# Redesigning a minibinder for Rap1a

Our target was the Rap1a immunity protein domain-containing protein from Serratia.

Target sequence: MMKMLFMGTMSLIALSFSSMAFADANLTNPTGEDLVNWDNAAKRVLSGKQAGDDSDLAWVSAGFISGIVSANNGVTFCTKSKVSLLQSSAVVRKYLDDNPGKWKERAGVIINNAMSESFPCYEYIPKRN

Starting binder: SKKLSKDQKSSIAFRLYVFYAANPDMSLDDIAEMVFDLNEDVDFDDELKEKIRKAFKKAIESGDDNIALALLEELMKI

This is the structural model for those sequences.
């Protein structure tokens, strides 16, 4: 039996999370197209226009982008302070919109490239040319 | 007043989380009101609004580093 089913209120919460975690998300090998679809779903939720599995996909987007940013900030890109999910999502979405030929590439690579372009790990001293 | 579906609770939790994270200087009450104003899919009576405000405040004040999970957990109890 599921580890969390033995507490009444905890069981209801666990069931909700299980449903959210397993909704129609491509978590095995997500691509740029998946990032676009997840972002579209998140935008519908934010504007109160969600349908179908939009809420689940919105949370998938939040978790996936936040996970990559948390793992790679200070490694492949460098922010001076924590960026919000909204900022990160906007940076990633702009990169995808500017690069439609890359929508078949892996989502993690796209997020790193988008964030690296916006938040490069440069020293304080600016370029001279 | 209406009861919220699981999907509605999940959507409200998501909006609270995103707006909270994006607006570090905004009060929790103002954030909640913004979410209420944007939710045409839910008819919020005063009792439901108060339950949501209490759940939101409880999640934020819990000190849990995983604010998203805390919000979702508290919203599901409504």
């Amino acid at each position: 039996m599921m580890k969390m089913l033995f507490m009444g209120t905890m069981s209801l919460i666990a069931l909700s999370f299980s449903s959210m975690a397993f909704a129609d998300a491509n978590l095995t090998n997500p691509t740029g197209e998946d990032l676009v679809n997840w972002d579209n779903a998140a935008k519908r939720v934010l504007s109160g226009k969600q349908a179908g599995d939009d809420s689940d996909l919105a949370w998938v987007s939040a978790g996936f982008i936040s996970g990559i940013v948390s793992a790679n900030n200070g490694v492949t890109f460098c922010t001076k302070s924590k960026v919000s999910l909204l900022q990160s999502s906007a940076v990633v979405r702009k990169y995808l919109d500017d690069n439609p030929g890359k929508w078949k590439e892996r989502a993690g690579v796209i997020i790193n490239n988008a964030m690296s372009e916006s938040f490069p790990c440069y020293e304080y001293i600016p370029k001279r040319n | 007043s209406k009861k919220l579906s699981k999907d509605q609770k999940s959507s409200i939790a998501f909006r609270l989380y995103v707006f909270y994270a994006a607006n570090p200087d905004m009060s929790l009450d103002d954030i909640a009101e913004m979410v209420f104003d944007l939710n045409e899919d839910v008819d919020f009576d005063d009792e439901l609004k108060e339950k949501i405000r209490k759940a939101f405040k409880k999640a934020i004040e819990s000190g849990d580093d995983n604010i998203a999970l805390a919000l979702l957990e508290e919203l599901m109890k409504i």

Every structure and outcome you will see was computed, and none was measured.

## K to Q at position 6, R to H at position 15

We began with two substitutions in the binder's first helix. K6 had no lasting contact with the target. R15 lay against target V45 and L46, hydrogen-bonding to the V45 backbone and to Q50.

This candidate ranked about level with the starting design, which remained the running best. Q6 stayed clear of the target. H15 gave up V45 and Q50 but rested on L46 and hydrogen-bonded to its backbone, perhaps a fair exchange. Binder F19 lost touch with L46.

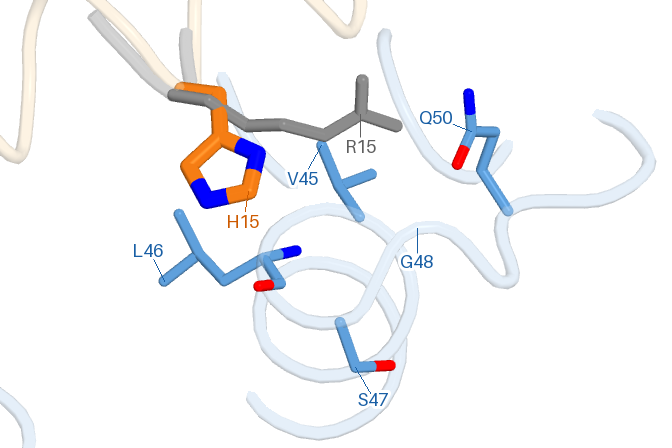
R to H at position 15 near target V45, L46 and Q50, with the old side chain gray, the new one orange and target residues blue. Each close-up shows one of several predicted models, with close polar atoms joined by dashes; the discussion ignores those that don't recur across predictions.

## K to W at position 6, E to D at position 73

Next, K6 became tryptophan and E73, in the fourth helix, became aspartate. Neither original residue engaged the target.

The ranking did not budge appreciably. W6 only grazed target D56 and D73 found no partner, so both probably sat too far out to matter.

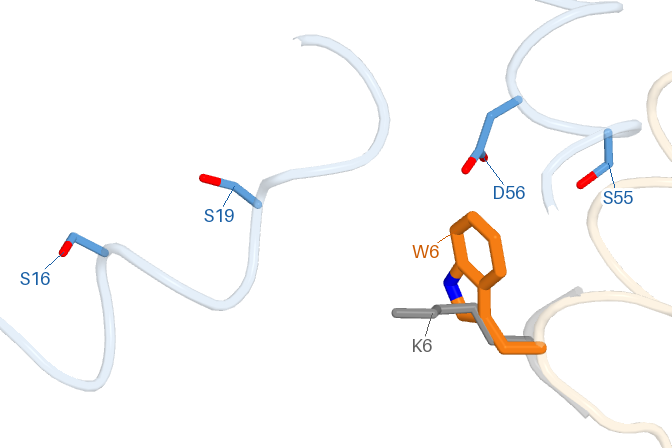
K to W at position 6, with target S55 and D56.

## D to H at position 7

One step along the first helix, binder D7 only brushed target Q50, G52 and S55.

With histidine there, the candidate ranked much like the running best. H7 hydrogen-bonded to S55, while binder F19 again let go of L46. Notice that a new hydrogen bond need not help: at an exposed edge, it may simply replace one to water.

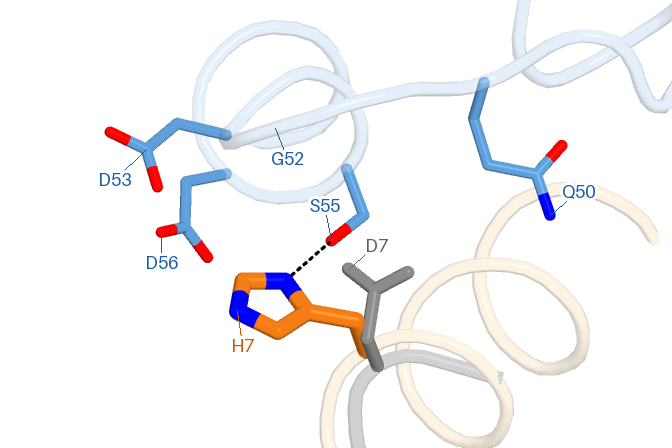
D to H at position 7, with target Q50, G52 and S55.

## A to D at position 22, A to G at position 68

Here two alanines changed together. A22, late in the first helix, touched target L86, and A68, in the fourth helix, touched target W59.

The pair ranked much better, and this became the running best. D22 kept L86 and added both close contact and a hydrogen bond with target S84. G68 hardly reached W59, and binder F19 slipped off L46. A carboxylate suits a serine hydroxyl, which makes D22 a tempting explanation, but this candidate could not divide the credit.

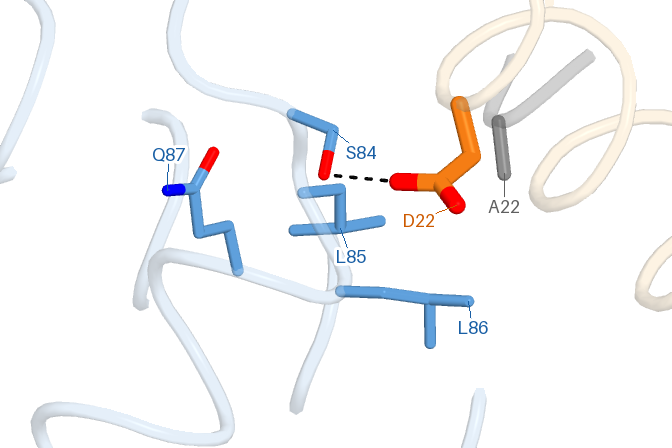
A to D at position 22, with target S84, L85 and L86.

## Y to L at position 17

On that new background, the first helix's Y17 leaned against target W59 and L85.

Leucine ranked about the same and was not kept. It lost L85 but held W59, suggesting that a smaller hydrophobic side chain could cover what mattered here.

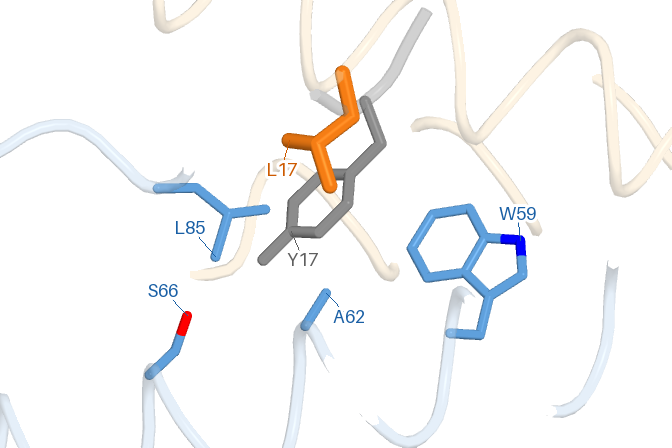
Y to L at position 17, with target W59 and L85.

## E to Y at position 73

Back in the fourth helix, E73, which had no regular target partner, became tyrosine.

The ranking was essentially unchanged. Y73 made no lasting contact either, so like aspartate it seemed to lie outside the interface.

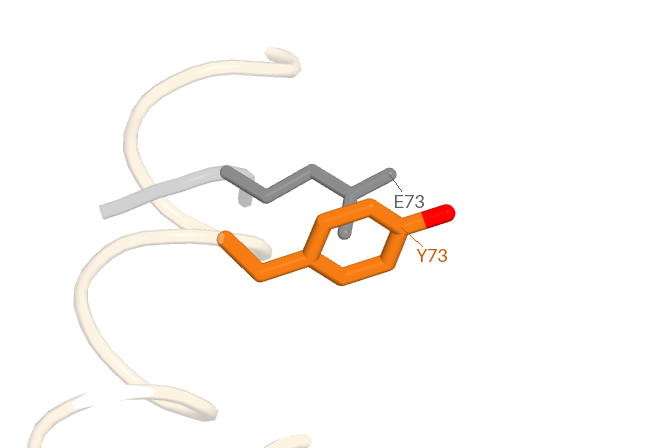
E to Y at position 73, with no target residue near enough to draw.

## F to L at position 14

Now consider binder F14. From the middle of the first helix, its ring nestled among target A42, V45, L46, A58 and W59.

Leucine ranked much worse than the running best. It still met V45, A58 and W59 but fell short of A42 and L46, and so probably left this hydrophobic pocket partly empty.

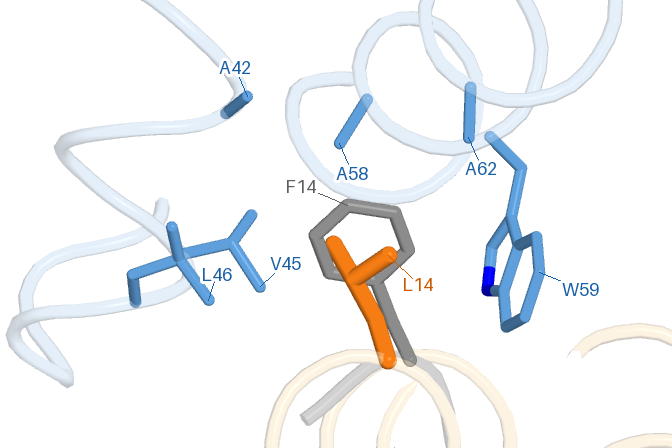
F to L at position 14, with target A42, V45, L46, A58 and W59.

## F to W at position 14

The next candidate replaced that same pocket-filling phenylalanine with a larger aromatic residue, tryptophan.

This, too, ranked much worse. The binder could not be placed on the target with confidence, so we had no reliable contacts to read. The double ring may have been too bulky, but that is an inference.

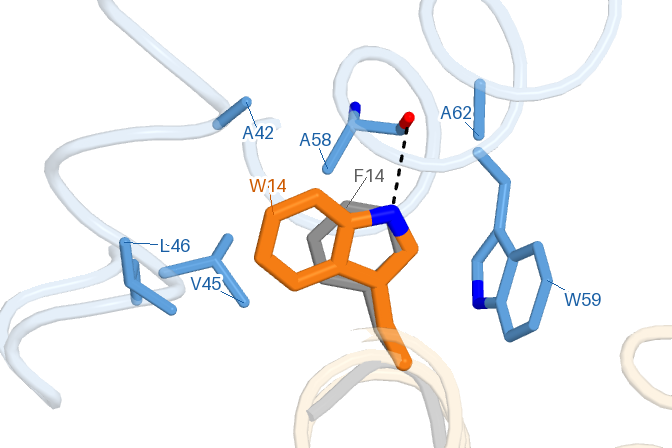
F to W at position 14, with target A42, V45, L46, A58 and W59.

## F to M at position 14

Then methionine, which is hydrophobic and flexible, took F14's place between target V45 and W59.

It ranked worse, though by less than the previous two. Like leucine, M14 retained V45, A58 and W59 and missed A42 and L46. Flexibility may have softened the loss, but the pocket apparently preferred phenylalanine's size and flat shape. F14 stayed.

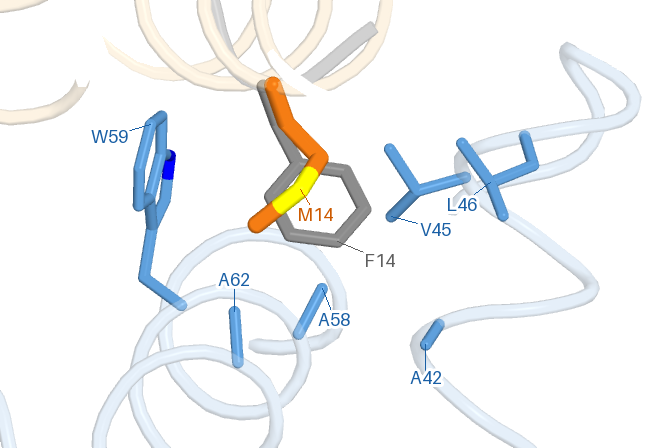
F to M at position 14, with target A42, V45, L46, A58 and W59.

## D to V at position 22

Binder D22, which hydrogen-bonded to target S84 and lay against S84 and L86, was changed to valine, with G68 left in place.

The candidate ranked much worse. V22 touched only L86, as alanine had. That pointed to the aspartate and its bond to S84 as important to the earlier gain, although valine's poor fit in helices may also have counted.

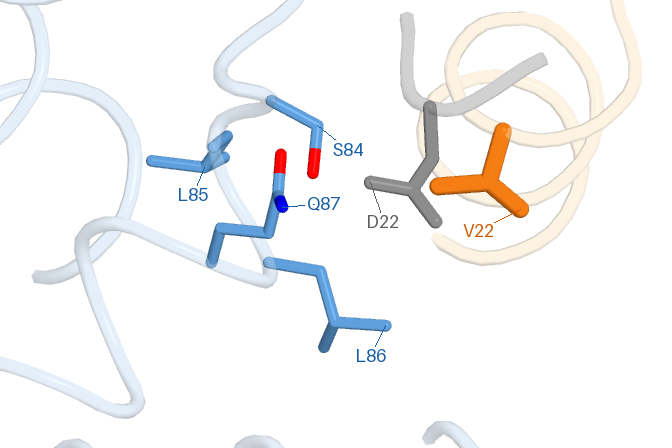
D to V at position 22, with target S84 and L86.

## K to R at position 9, V to T at position 18

Both of these substitutions fell in the first helix. K9 did not engage the target, whereas V18 sat against target L46 and L86.

Together they ranked on a par with the running best and were not carried forward. R9 remained unpartnered, and T18 preserved both leucine contacts, presumably because threonine has nearly the shape of valine.

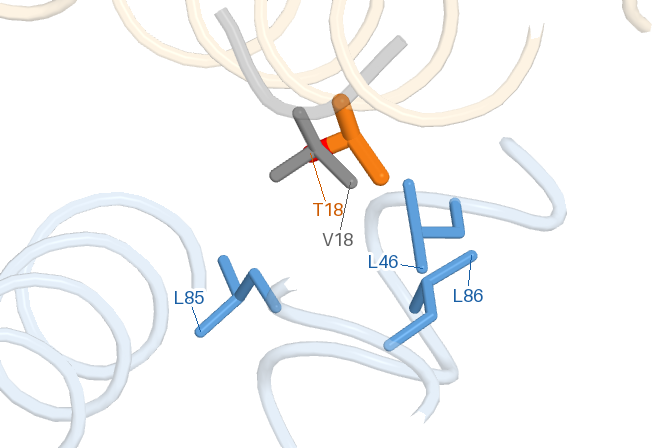
V to T at position 18, with target L46 and L86.

## S to D at position 11

One helical turn before F14, binder S11 hydrogen-bonded to target Q50.

Aspartate ranked better and gave us a new running best. D11 hydrogen-bonded to both Q50 and S55 and fitted against V45 and Q50. Nearby, binder D7 settled onto S55, while binder S10 lost its bond to that serine. The longer side chain, with two accepting oxygens, likely bridged the target's polar groups as serine could not.

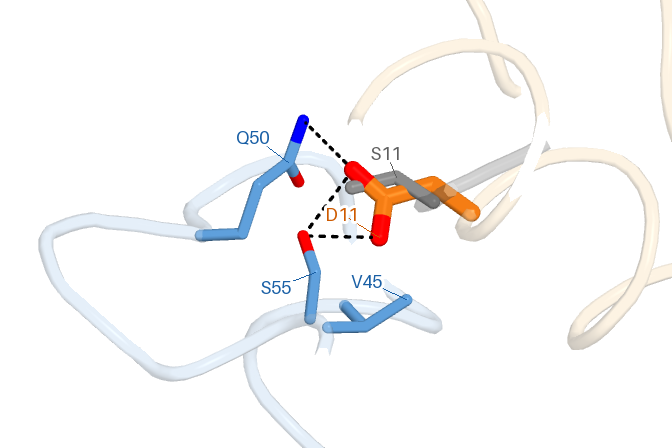
S to D at position 11, with target V45, Q50 and S55.

## D to E at position 7

Binder D7 now rested on target S55, close to the like charge of target D56.

Lengthening it to glutamate ranked worse. E7 merely skimmed G52 and S55, so losing the snug fit on S55 may have cost more than any relief from repulsion returned. Histidine, tolerated on the starting background, had at least engaged that serine.

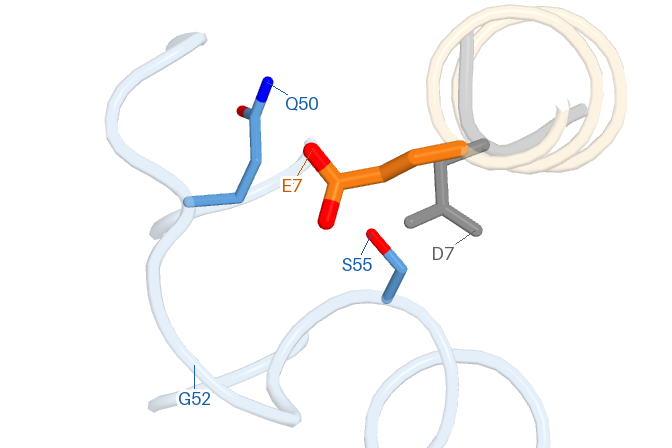
D to E at position 7, with target Q50, G52 and S55.

## D to N at position 11

Asparagine kept the shape of binder D11 but removed its charge. The aspartate had touched target V45 and bridged Q50 and S55.

This candidate ranked worse, so D11 stayed. N11 still lay against V45 and Q50 and bonded to S55, but the hydrogen bond to Q50 went, as did binder D7's contact with S55. Serine and asparagine had each held just one end of the bridge, which suggested that holding both mattered.

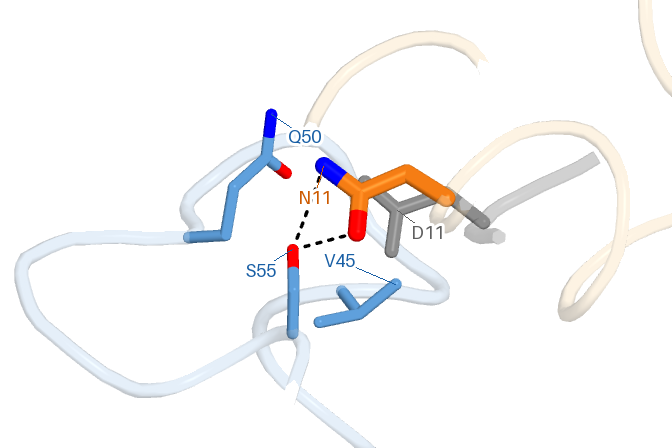
D to N at position 11, with target V45, Q50 and S55.

## A to D at position 21

Toward the far end of the first helix, binder A21 made only glancing contact with target S84.

The aspartate version ranked better and took over as the running best. D21 formed a salt bridge with target K82, sat against S84 and hydrogen-bonded to the L85 backbone. It probably helped by supplying a negative charge where a lysine and a backbone amide were within reach.

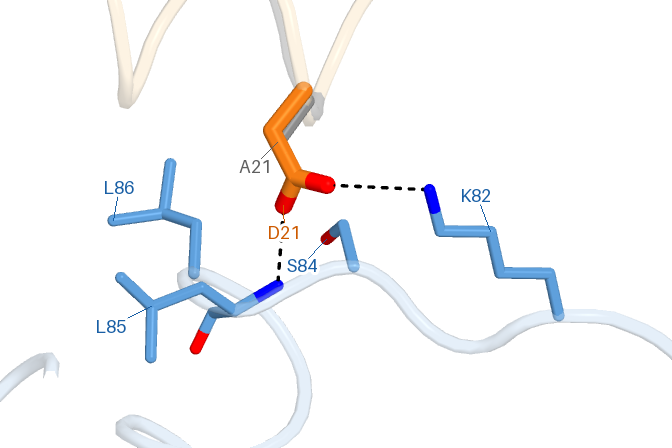
A to D at position 21, with target K82, S84 and L85.

## N to Q at position 39

This substitution took us into a binder loop, where N39 had no persistent contact with the target.

Glutamine made little difference to the ranking and was not adopted. Q39 just reached target Q50, while binder D41 lost its hydrogen bond to that residue. These loop contacts seemed to carry little weight.

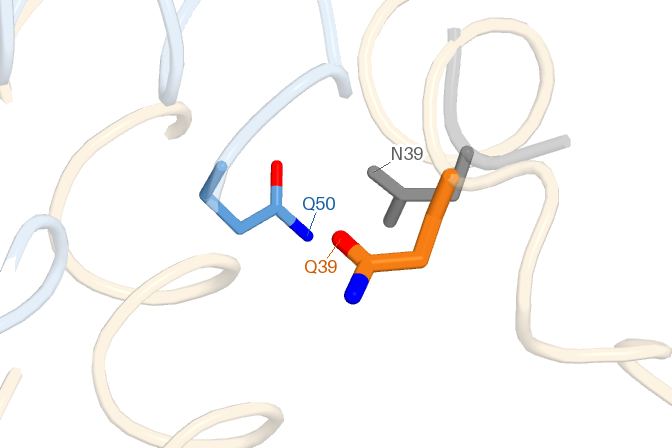
N to Q at position 39 near target Q50, with the old binder laid onto the new pose.

## D to H at position 11, F to M at position 14

Here the first helix changed at D11, the bridge between target Q50 and S55, and at F14, the occupant of the hydrophobic pocket.

The combination ranked much worse. H11 touched V45, Q50 and S55 but hydrogen-bonded only to Q50, and M14 again missed A42 and L46. Binder D7 left S55 and R15 lost its side-on contact with V45, while binder S10 bonded to S55 and L38 met target S47. Methionine alone had hurt on an earlier background, and the broken bridge plausibly added to that, though histidine was never tested alone here.

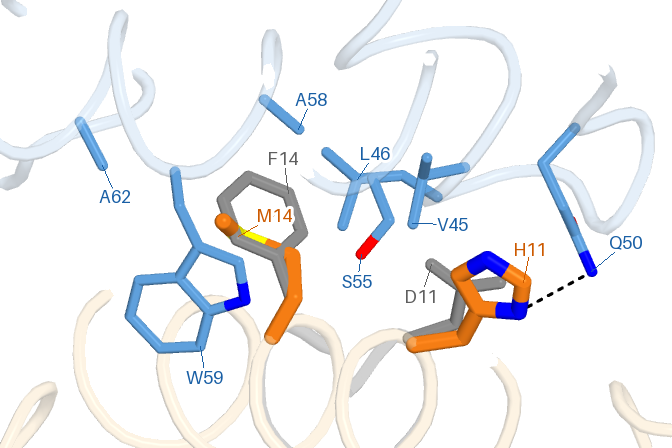
F to M at position 14 and D to H at position 11, with target V45, L46, Q50, S55 and W59.

## R to L at position 15

Binder R15 covered target V45 and L46 while hydrogen-bonding to the V45 backbone and Q50.

Leucine ranked much worse than the running best. It kept the hydrophobic contacts but could make neither bond. Binder F14 lost A42 and D7 left S55, although binder S10 gained S55 and L38 gained S47. Recall that histidine, tolerated earlier alongside Q6, still bonded to the target backbone. This position therefore seemed to need a hydrogen-bond donor.

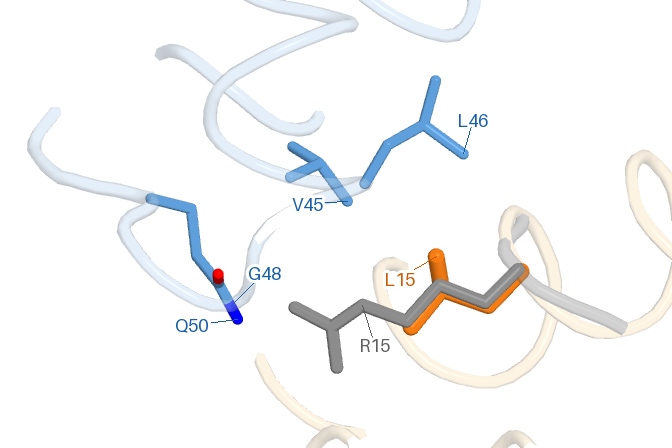
R to L at position 15, with target V45, L46 and Q50.

## The final design

The overall best carried four substitutions: S to D at position 11, A to D at position 21, A to D at position 22 and A to G at position 68. It ranked much better than the starting design, and its interface was predicted with confidence.

Final binder: SKKLSKDQKSDIAFRLYVFYDDNPDMSLDDIAEMVFDLNEDVDFDDELKEKIRKAFKKAIESGDDNIGLALLEELMKI

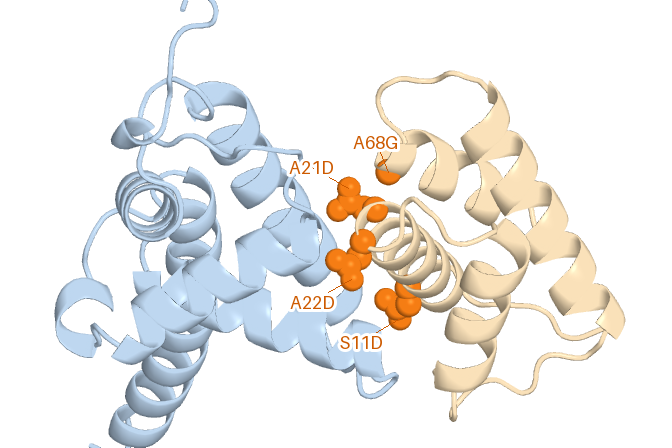
The whole final complex, with the target pale blue, the binder pale orange and side chains that differ from the start as orange spheres.

So what did this target want? The predictions favored one helix with a hydrophobic center and polar anchors on either side. At the center was binder F14, filling the pocket of target A42, V45, L46, A58 and W59. Binder Y17 and V18 flanked it, tolerating leucine and threonine respectively, and S10 hydrogen-bonded to target W59.

On one side, they favored aspartate at position 11 to bridge target Q50 and S55, and a donor such as arginine at position 15 to reach the target backbone. On the other, they favored aspartates at positions 21 and 22, facing target K82, S84 and the L85 backbone. Substitutions at binder positions 6, 9, 39 and 73 offered little, and G68 was never assessed alone.

For the best predicted binding, avoid resizing F14, lengthening D7 to glutamate, removing the charge from D11, or trading the hydrogen bonds at positions 15 and 22 for purely hydrophobic contact.